The site on the phosphocarrier protein HPr posed a problem of mixed chemistry. A helical patch of leucine and methionine called for nonpolar cover, while its rim presented acidic side chains, a lysine, a histidine and exposed backbone. A binder had to cover the patch without leaving those polar groups poorly partnered.

Target sequence: MISRTVAIGSSVGLHARPASVLAEAVEESDVEVTIAFDGEEADAASLLEIMTLGAKHGDVVTLSTEDDSAGAVLDSLVELLSRDLDQE

Starting minibinder, 83 residues: SEEVDRRIRELKEKARRDARELDPELAAYFLSLVERFARRMKKRAERSGEDLDDIFRYMMSIYGWMLEEARKIAEEKAREERR

Co-folded model of the target and the binder:
Amino acid sequence: MISRTVAIGSSVGLHARPASVLAEAVEESDVEVTIAFDGEEADAASLLEIMTLGAKHGDVVTLSTEDDSAGAVLDSLVELLSRDLDQE
Amino acid sequence: SEEVDRRIRELKEKARRDARELDPELAAYFLSLVERFARRMKKRAERSGEDLDDIFRYMMSIYGWMLEEARKIAEEKAREERR
């Protein structure tokens, strides 16, 4: 298992838009990714589950996968979450 | 606090009403997610030094998006079953 941490860049938090961008990227990667915050875990391919975490701007989340070869996938997801997608 | 508990109860009641338009399987899933979300928002409201109005405004905003996504899933499932 490998993991990465990232502070949420979206000024509004993990609402529908950044959650959708994350979920779509995970789906396209075909890698099973878990996102965790404050002791709760969510399927990073599930828009509904991501939003239940309640992560806000600046909250640190953990992305993890059992696919030890998927480091580049996790790195790309970190970059996505670190940006303020609401200002693009 | 009584205000926090009331706001959380109201969210859960609204979710049960809104879930009536979803098929039973999706409704159960949606309600289980709302329960998890409500628990987290209650903890934040009780622990955080943040303004309660801001916390609950955020809570209702996220809930609205969760419901809309559940509605899209329900519509997609219905379309696939018809075709």

All structures and outcomes here were computed, not measured at the bench. The binder met HPr with its second and third helices. Each variant made one change to the baseline, the best design up to that point, and was judged against it.

## Variant 1: W65K

Binder W65, on helix 3, lay against target H15, A16 and M51. With W65K in place, predicted binding fell. The variant could not be placed on the target with confidence, so there were no reliable contacts to explain the loss. The starting design remained the baseline.

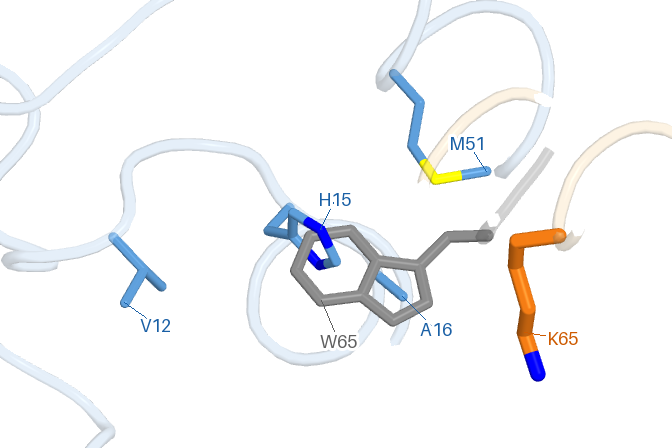
W65K beside target V12, H15, A16 and M51, with the old side chain in gray, the new one in orange and target residues in blue. These views use one predicted model apiece and draw its polar contacts as dashes; the text follows the consensus of the predictions, so the two can differ.

## Variant 2: E69I

Binder E69, a turn further along helix 3, rested on target L47 and L48. Engineered into the baseline, E69I was predicted to preserve binding. Isoleucine touched the same leucines, while binder M66 lost contact with target M51. A more hydrophobic side chain apparently offered no net benefit here, and E69 stayed.

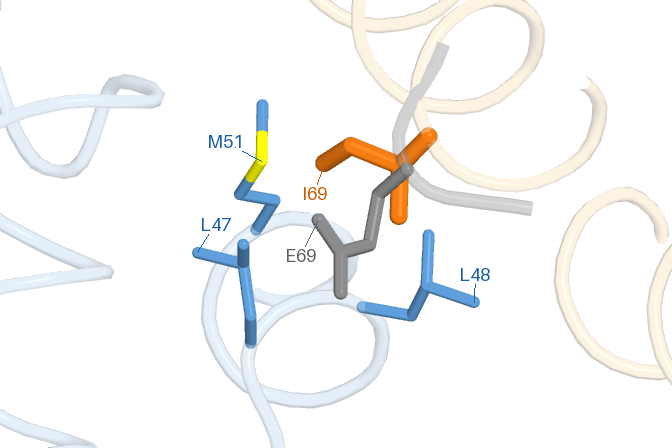
E69I with target L47, L48 and M51.

## Variant 3: W65E

W65E put an acid in place of the tryptophan that covered target H15, A16 and M51. The variant was predicted to bind far more strongly than the baseline, and it became the new one.

Glutamate still lay against target H15 and A16, but now hydrogen-bonded to the histidine and to the alanine's backbone. Target A16 sits at the start of a helix, where free backbone NH groups commonly welcome a carboxylate, and this probably contributed to the gain. Elsewhere, binder K43 gained a salt bridge to target D38, while binder Y29, I62 and M66 lost contacts with target E49, M51 and T52, respectively.

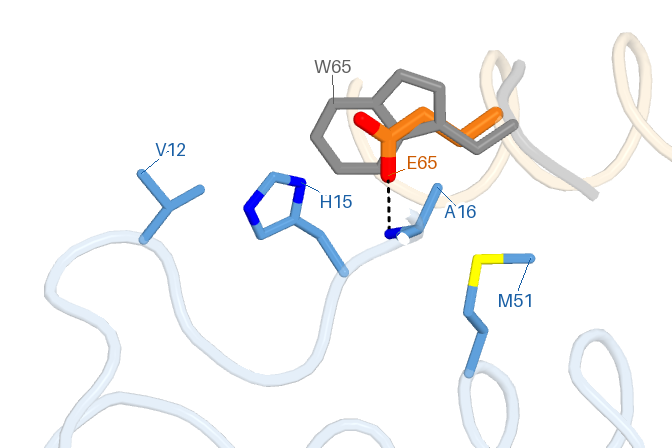
W65E with target V12, H15, A16 and M51.

## Variant 4: E50K

Binder E50, in the loop between helices 2 and 3, formed a salt bridge with target K56. The charge reversal E50K left the predicted stability of the complex about unchanged. Lysine found no lasting partner on the target, which suggested that the bridge had been worth little, as is common for ion pairs exposed to water. The change was not kept.

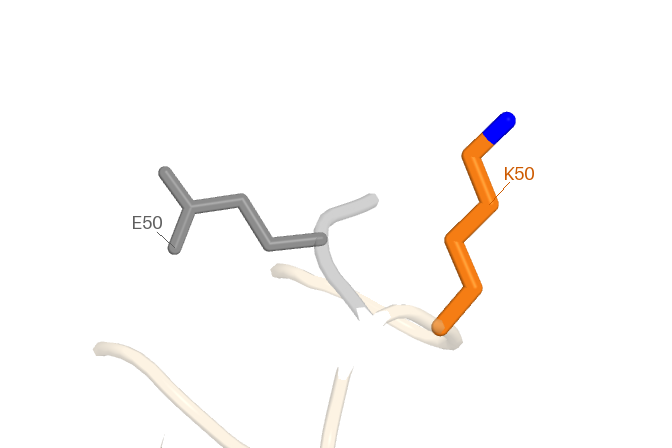
E50K, with the old binder laid onto the new pose and no target residue close enough to be drawn.

## Variant 5: R40W

Binder R40, on helix 2, hydrogen-bonded to the backbone of target F37 and L53 and leaned on both residues and on target E40. With R40W in place, computed binding fell, and arginine stayed.

Tryptophan contacted target F37, L53 and G54 and kept the backbone bond to L53, but gave up the bond to F37 and the contact with E40. The rigid, bulky ring may have been a poor match for this partly polar surface.

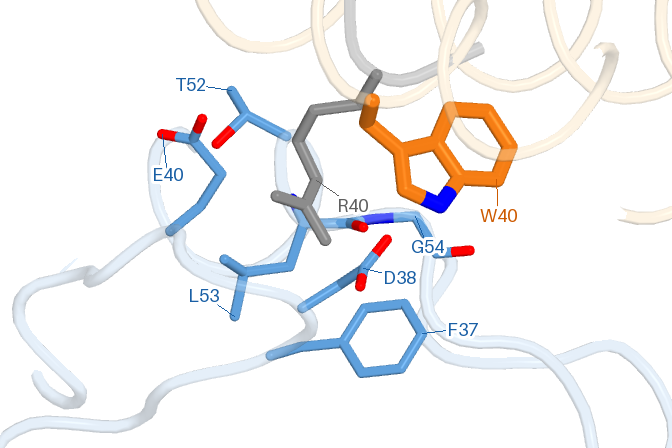
R40W with target F37, D38, E40, T52, L53 and G54.

## Variant 6: R44L

Binder R44, on helix 2, bonded to the backbone of target G54 and paired with target D59, but also pressed against the like-charged target K56. Introducing R44L was predicted to preserve binding. Leucine only grazed target G54, so relief from repulsion may have offset the lost polar contacts. The baseline kept R44.

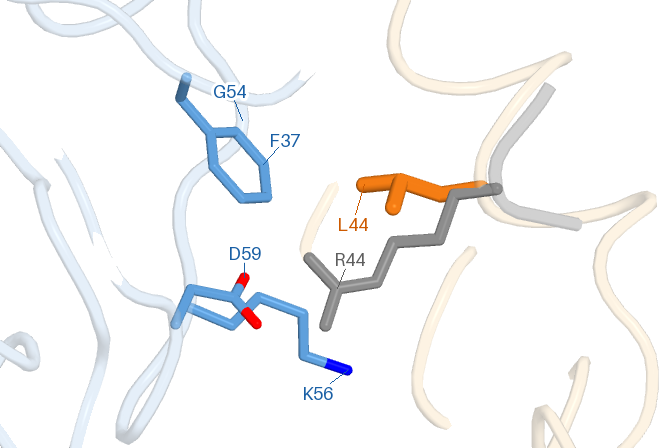
R44L with target F37, G54, K56 and D59.

## Variant 7: I62V

I62V shortened a helix 3 side chain that rested on target H15. The variant was expected to bind about as strongly as the baseline. Valine met target M51 instead, while binder Y58 lost its contacts with target A55 and K56. The position seemed to accept either branched side chain, and isoleucine was retained.

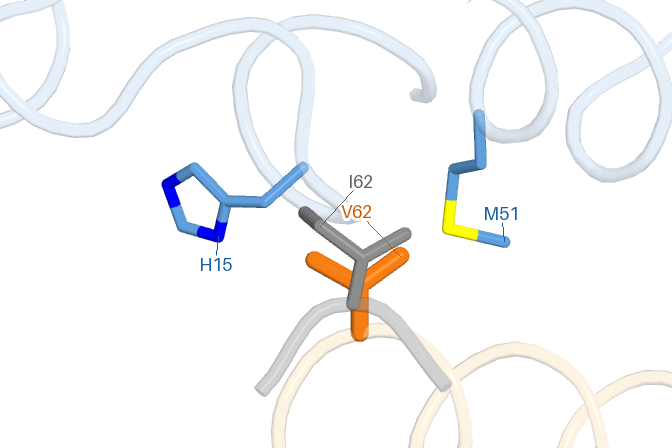
I62V with target H15 and M51.

## Variant 8: E65T

Binder E65 hydrogen-bonded to target H15 and the backbone of target A16. E65T greatly destabilized the modelled complex and was dropped. Threonine touched target H15, A16 and M51 but made neither bond, probably because it lacked the reach and charge of glutamate. Binder S61 picked up a hydrogen bond to target H15, evidently too little to compensate, and binder R44 lost its bridge to target D59.

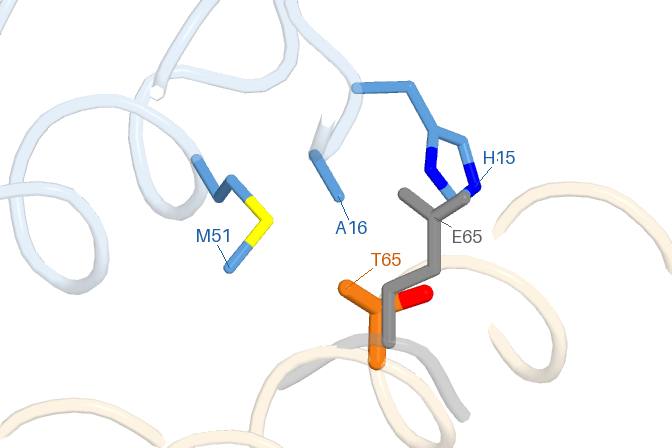
E65T with target H15, A16 and M51.

## Variant 9: R47N

Binder R47, near the end of helix 2, formed a salt bridge with target D38. With R47N in place, predicted binding rose. Asparagine made no persistent contact with the target, so the contacts did not explain the gain. R47N joined W65E in the baseline.

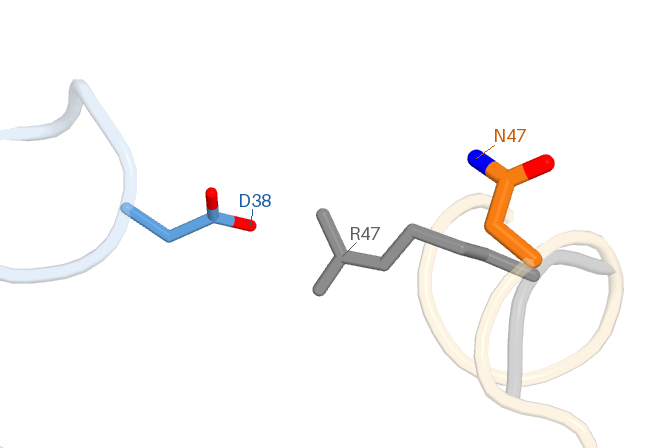
R47N with target D38.

## Variant 10: E65Q

E65Q replaced the carboxylate bonded to target H15 and A16 with a neutral amide of similar size. Built into the baseline, it was predicted to loosen binding greatly. Glutamine kept the backbone bond to target A16 and touched target M51, but lost target H15. Length alone therefore seemed insufficient, pointing to a role for the charge, and glutamate stayed.

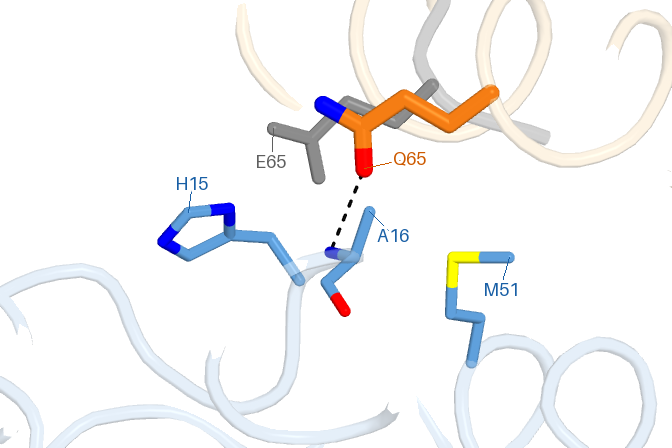
E65Q with target H15, A16 and M51.

## Variant 11: L33V

Binder L33, on helix 2, sat against target L48 and T52. The L33V variant was predicted to bind less strongly than the baseline and was set aside.

Valine reached the same residues, but other contacts shifted. Binder Y29 engaged target S46 and L48, and binder R36 paired with target E49, while binder M41 and Y58 lost contacts with target G54. The shorter side chain may have filled the space less well, and valine is also less favorable in a helix.

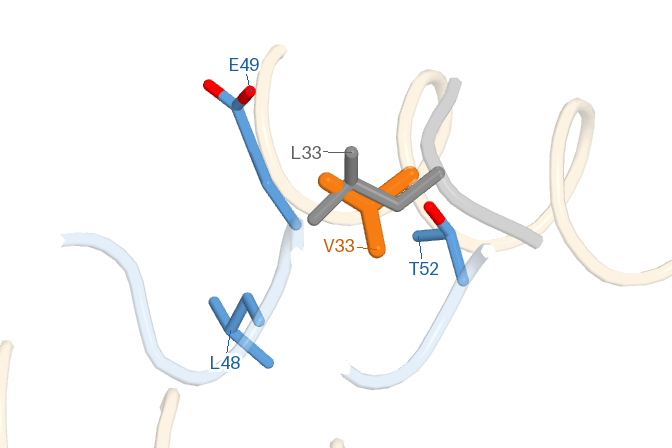
L33V with target L48, E49 and T52.

## Variant 12: R40N

In this baseline, binder R40 bonded to the backbone of target F37, D38 and L53, formed a salt bridge with D38, and lay against target E40 and L53. R40N greatly stabilized the modelled complex and was carried forward.

Asparagine kept the contact with target E40 and hydrogen-bonded to the backbone of target T52. Its neighbors gained too: binder R36 formed a salt bridge with target E49, and binder K43 bonded to the backbone of target D38. Binder M41 and Y58 lost contacts with target G54. A compact polar residue may have let helix 2 settle better than either arginine or tryptophan allowed.

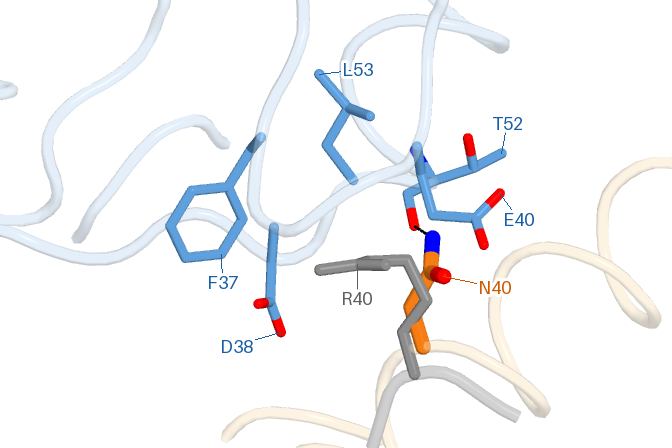
R40N with target F37, D38, E40, T52 and L53.

## Variant 13: F37Y

The binder's own F37, on helix 2, rested on target T52. With F37Y in place, predicted binding dropped. Tyrosine kept that contact, and binder I62 gained one with target M51, so the contacts gave no clear cause. One possibility was the cost of shielding a hydroxyl from water without a hydrogen bond to the target. Phenylalanine stayed.

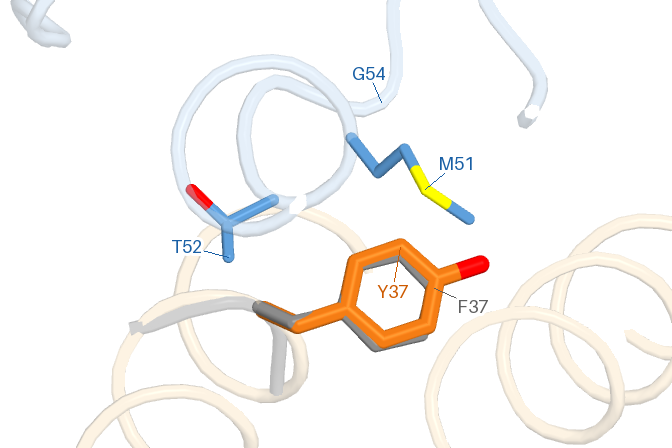
Binder F37Y with target M51, T52 and G54.

## Variant 14: Y58Q

Binder Y58, on helix 3, lay across target G54 and K56 and bonded to the backbone of target A55. Engineered into the baseline, Y58Q was expected to preserve binding. Glutamine bonded to the backbone of target V12 instead. Binder R44 and E50 lost their salt bridges, while binder N40, E50 and I62 gained packing against target L53, K56 and M51, respectively. These shifts may have cancelled out, and the change was not adopted.

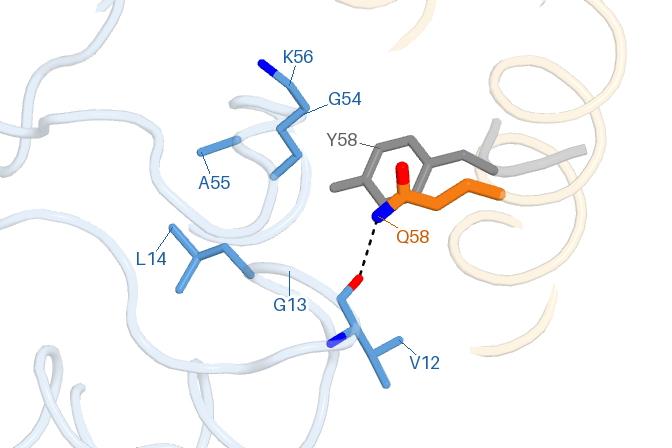
Y58Q with target V12, G13, L14, G54, A55 and K56.

## Variant 15: K43R

Binder K43, on helix 2, bonded to the backbone of target D38 and paired with target E40. The K43R variant was predicted to bind about as well as the baseline. Arginine kept both interactions and added a salt bridge to target D38, while binder R36 lost its packing against target E49. Either basic residue seemed adequate beside these acids, and lysine remained.

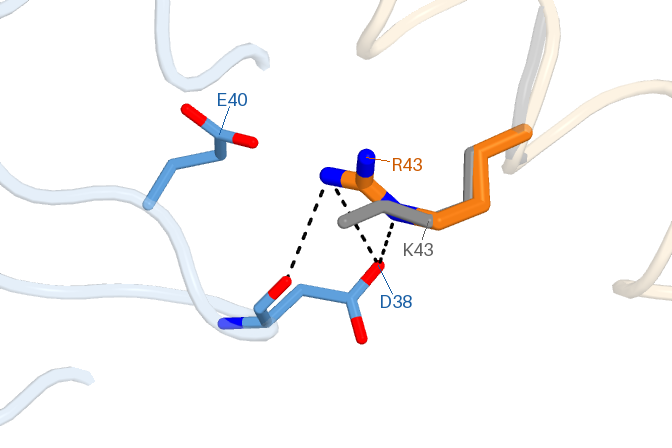
K43R with target D38 and E40.

## Variant 16: R36H

Binder R36, on helix 2, bonded to the backbone of target E41 and lay along target E49, forming a salt bridge with it. R36H destabilized the modelled complex and was not kept. Histidine lost these interactions and merely brushed target T52. Shorter and mostly neutral, it probably could neither span the gap nor complement the acid.

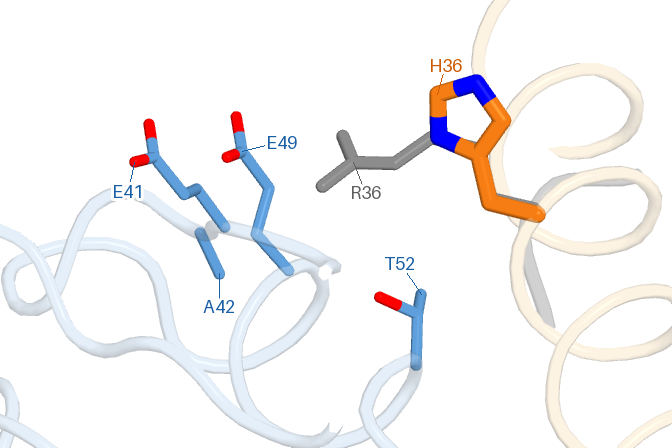
R36H with target E41, A42, E49 and T52.

## Variant 17: E65S

E65S put a small hydroxyl side chain where glutamate had bonded to target H15 and A16. With it in place, predicted binding fell sharply. Serine made only glancing contact with target H15, A16 and M51, although binder I62 gained a contact with that methionine. Like threonine, serine appeared to lack both the reach and the charge for this site, and the baseline stood.

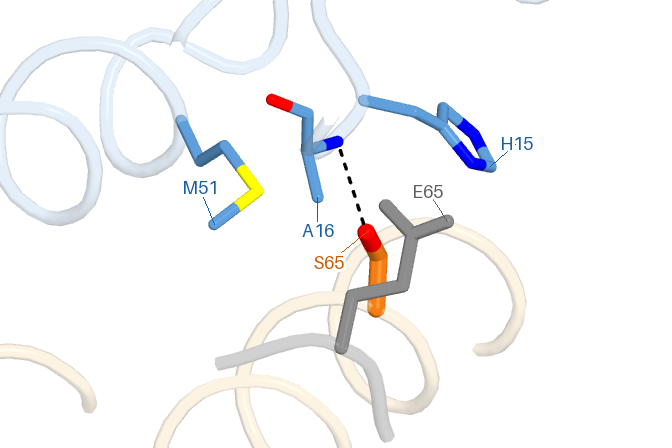
E65S with target H15, A16 and M51.

## Variant 18: E65Q

E65Q was made again, now in the baseline carrying R40N, where binder E65 still bonded to target H15 and A16. The change was predicted to loosen binding and was not kept. Glutamine lay against both residues but hydrogen-bonded to neither. The penalty was less severe than in variant 10, yet both backgrounds suggested a preference for the carboxylate.

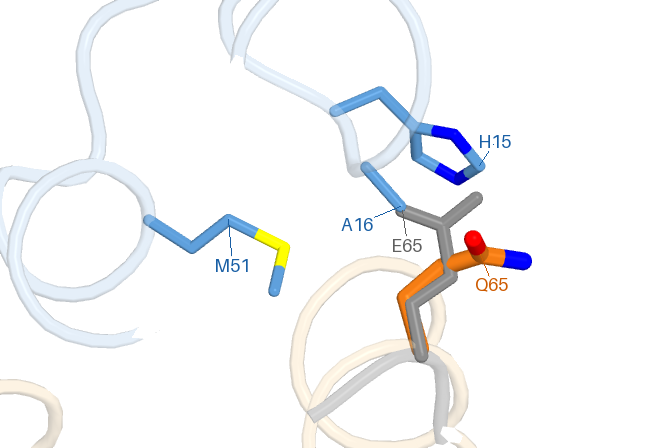
E65Q with target H15, A16 and M51.

## The best design

Variant 12 ranked best overall. It carried R40N, R47N and W65E, had a confidently modelled interface, and was predicted to bind far more strongly than the starting design.

Final sequence: SEEVDRRIRELKEKARRDARELDPELAAYFLSLVERFARNMKKRAENSGEDLDDIFRYMMSIYGEMLEEARKIAEEKAREERR

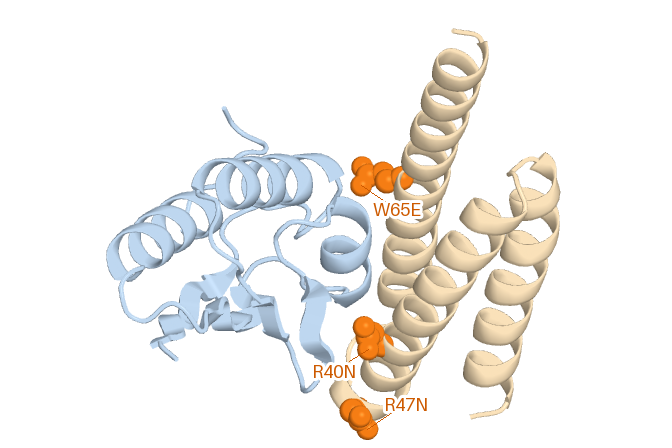
The whole final complex, with the target in pale blue, the binder in pale orange and the side chains that differ from the start as orange spheres.

## What the predictions favored

The clearest preference was for glutamate at binder position 65, hydrogen-bonded to target H15 and the backbone of target A16. Aromatic, basic, short polar and even similarly shaped neutral side chains all fared worse there. At binder position 40, the predictions favored a compact asparagine that reached the backbone of target T52 over the bulk of arginine or tryptophan.

On the rest of helix 2, they favored leucine at 33 and phenylalanine at 37 over the surface formed by target L48 and T52, with arginine at 36 reaching target E41 and E49. Shortening the leucine, adding a hydroxyl to the ring and exchanging that arginine for histidine were changes to avoid. Binder M66 also covered the nonpolar patch but was never varied.

Binder positions 43, 44, 50, 58, 62 and 69 each tolerated the one substitute tried, and position 47 did better as asparagine despite losing a salt bridge. The predictions thus gave little reward for extra ion pairs at the rim, and favored well-fitted nonpolar cover flanked by polar side chains of suitable length and charge to meet the target's histidine and exposed backbone.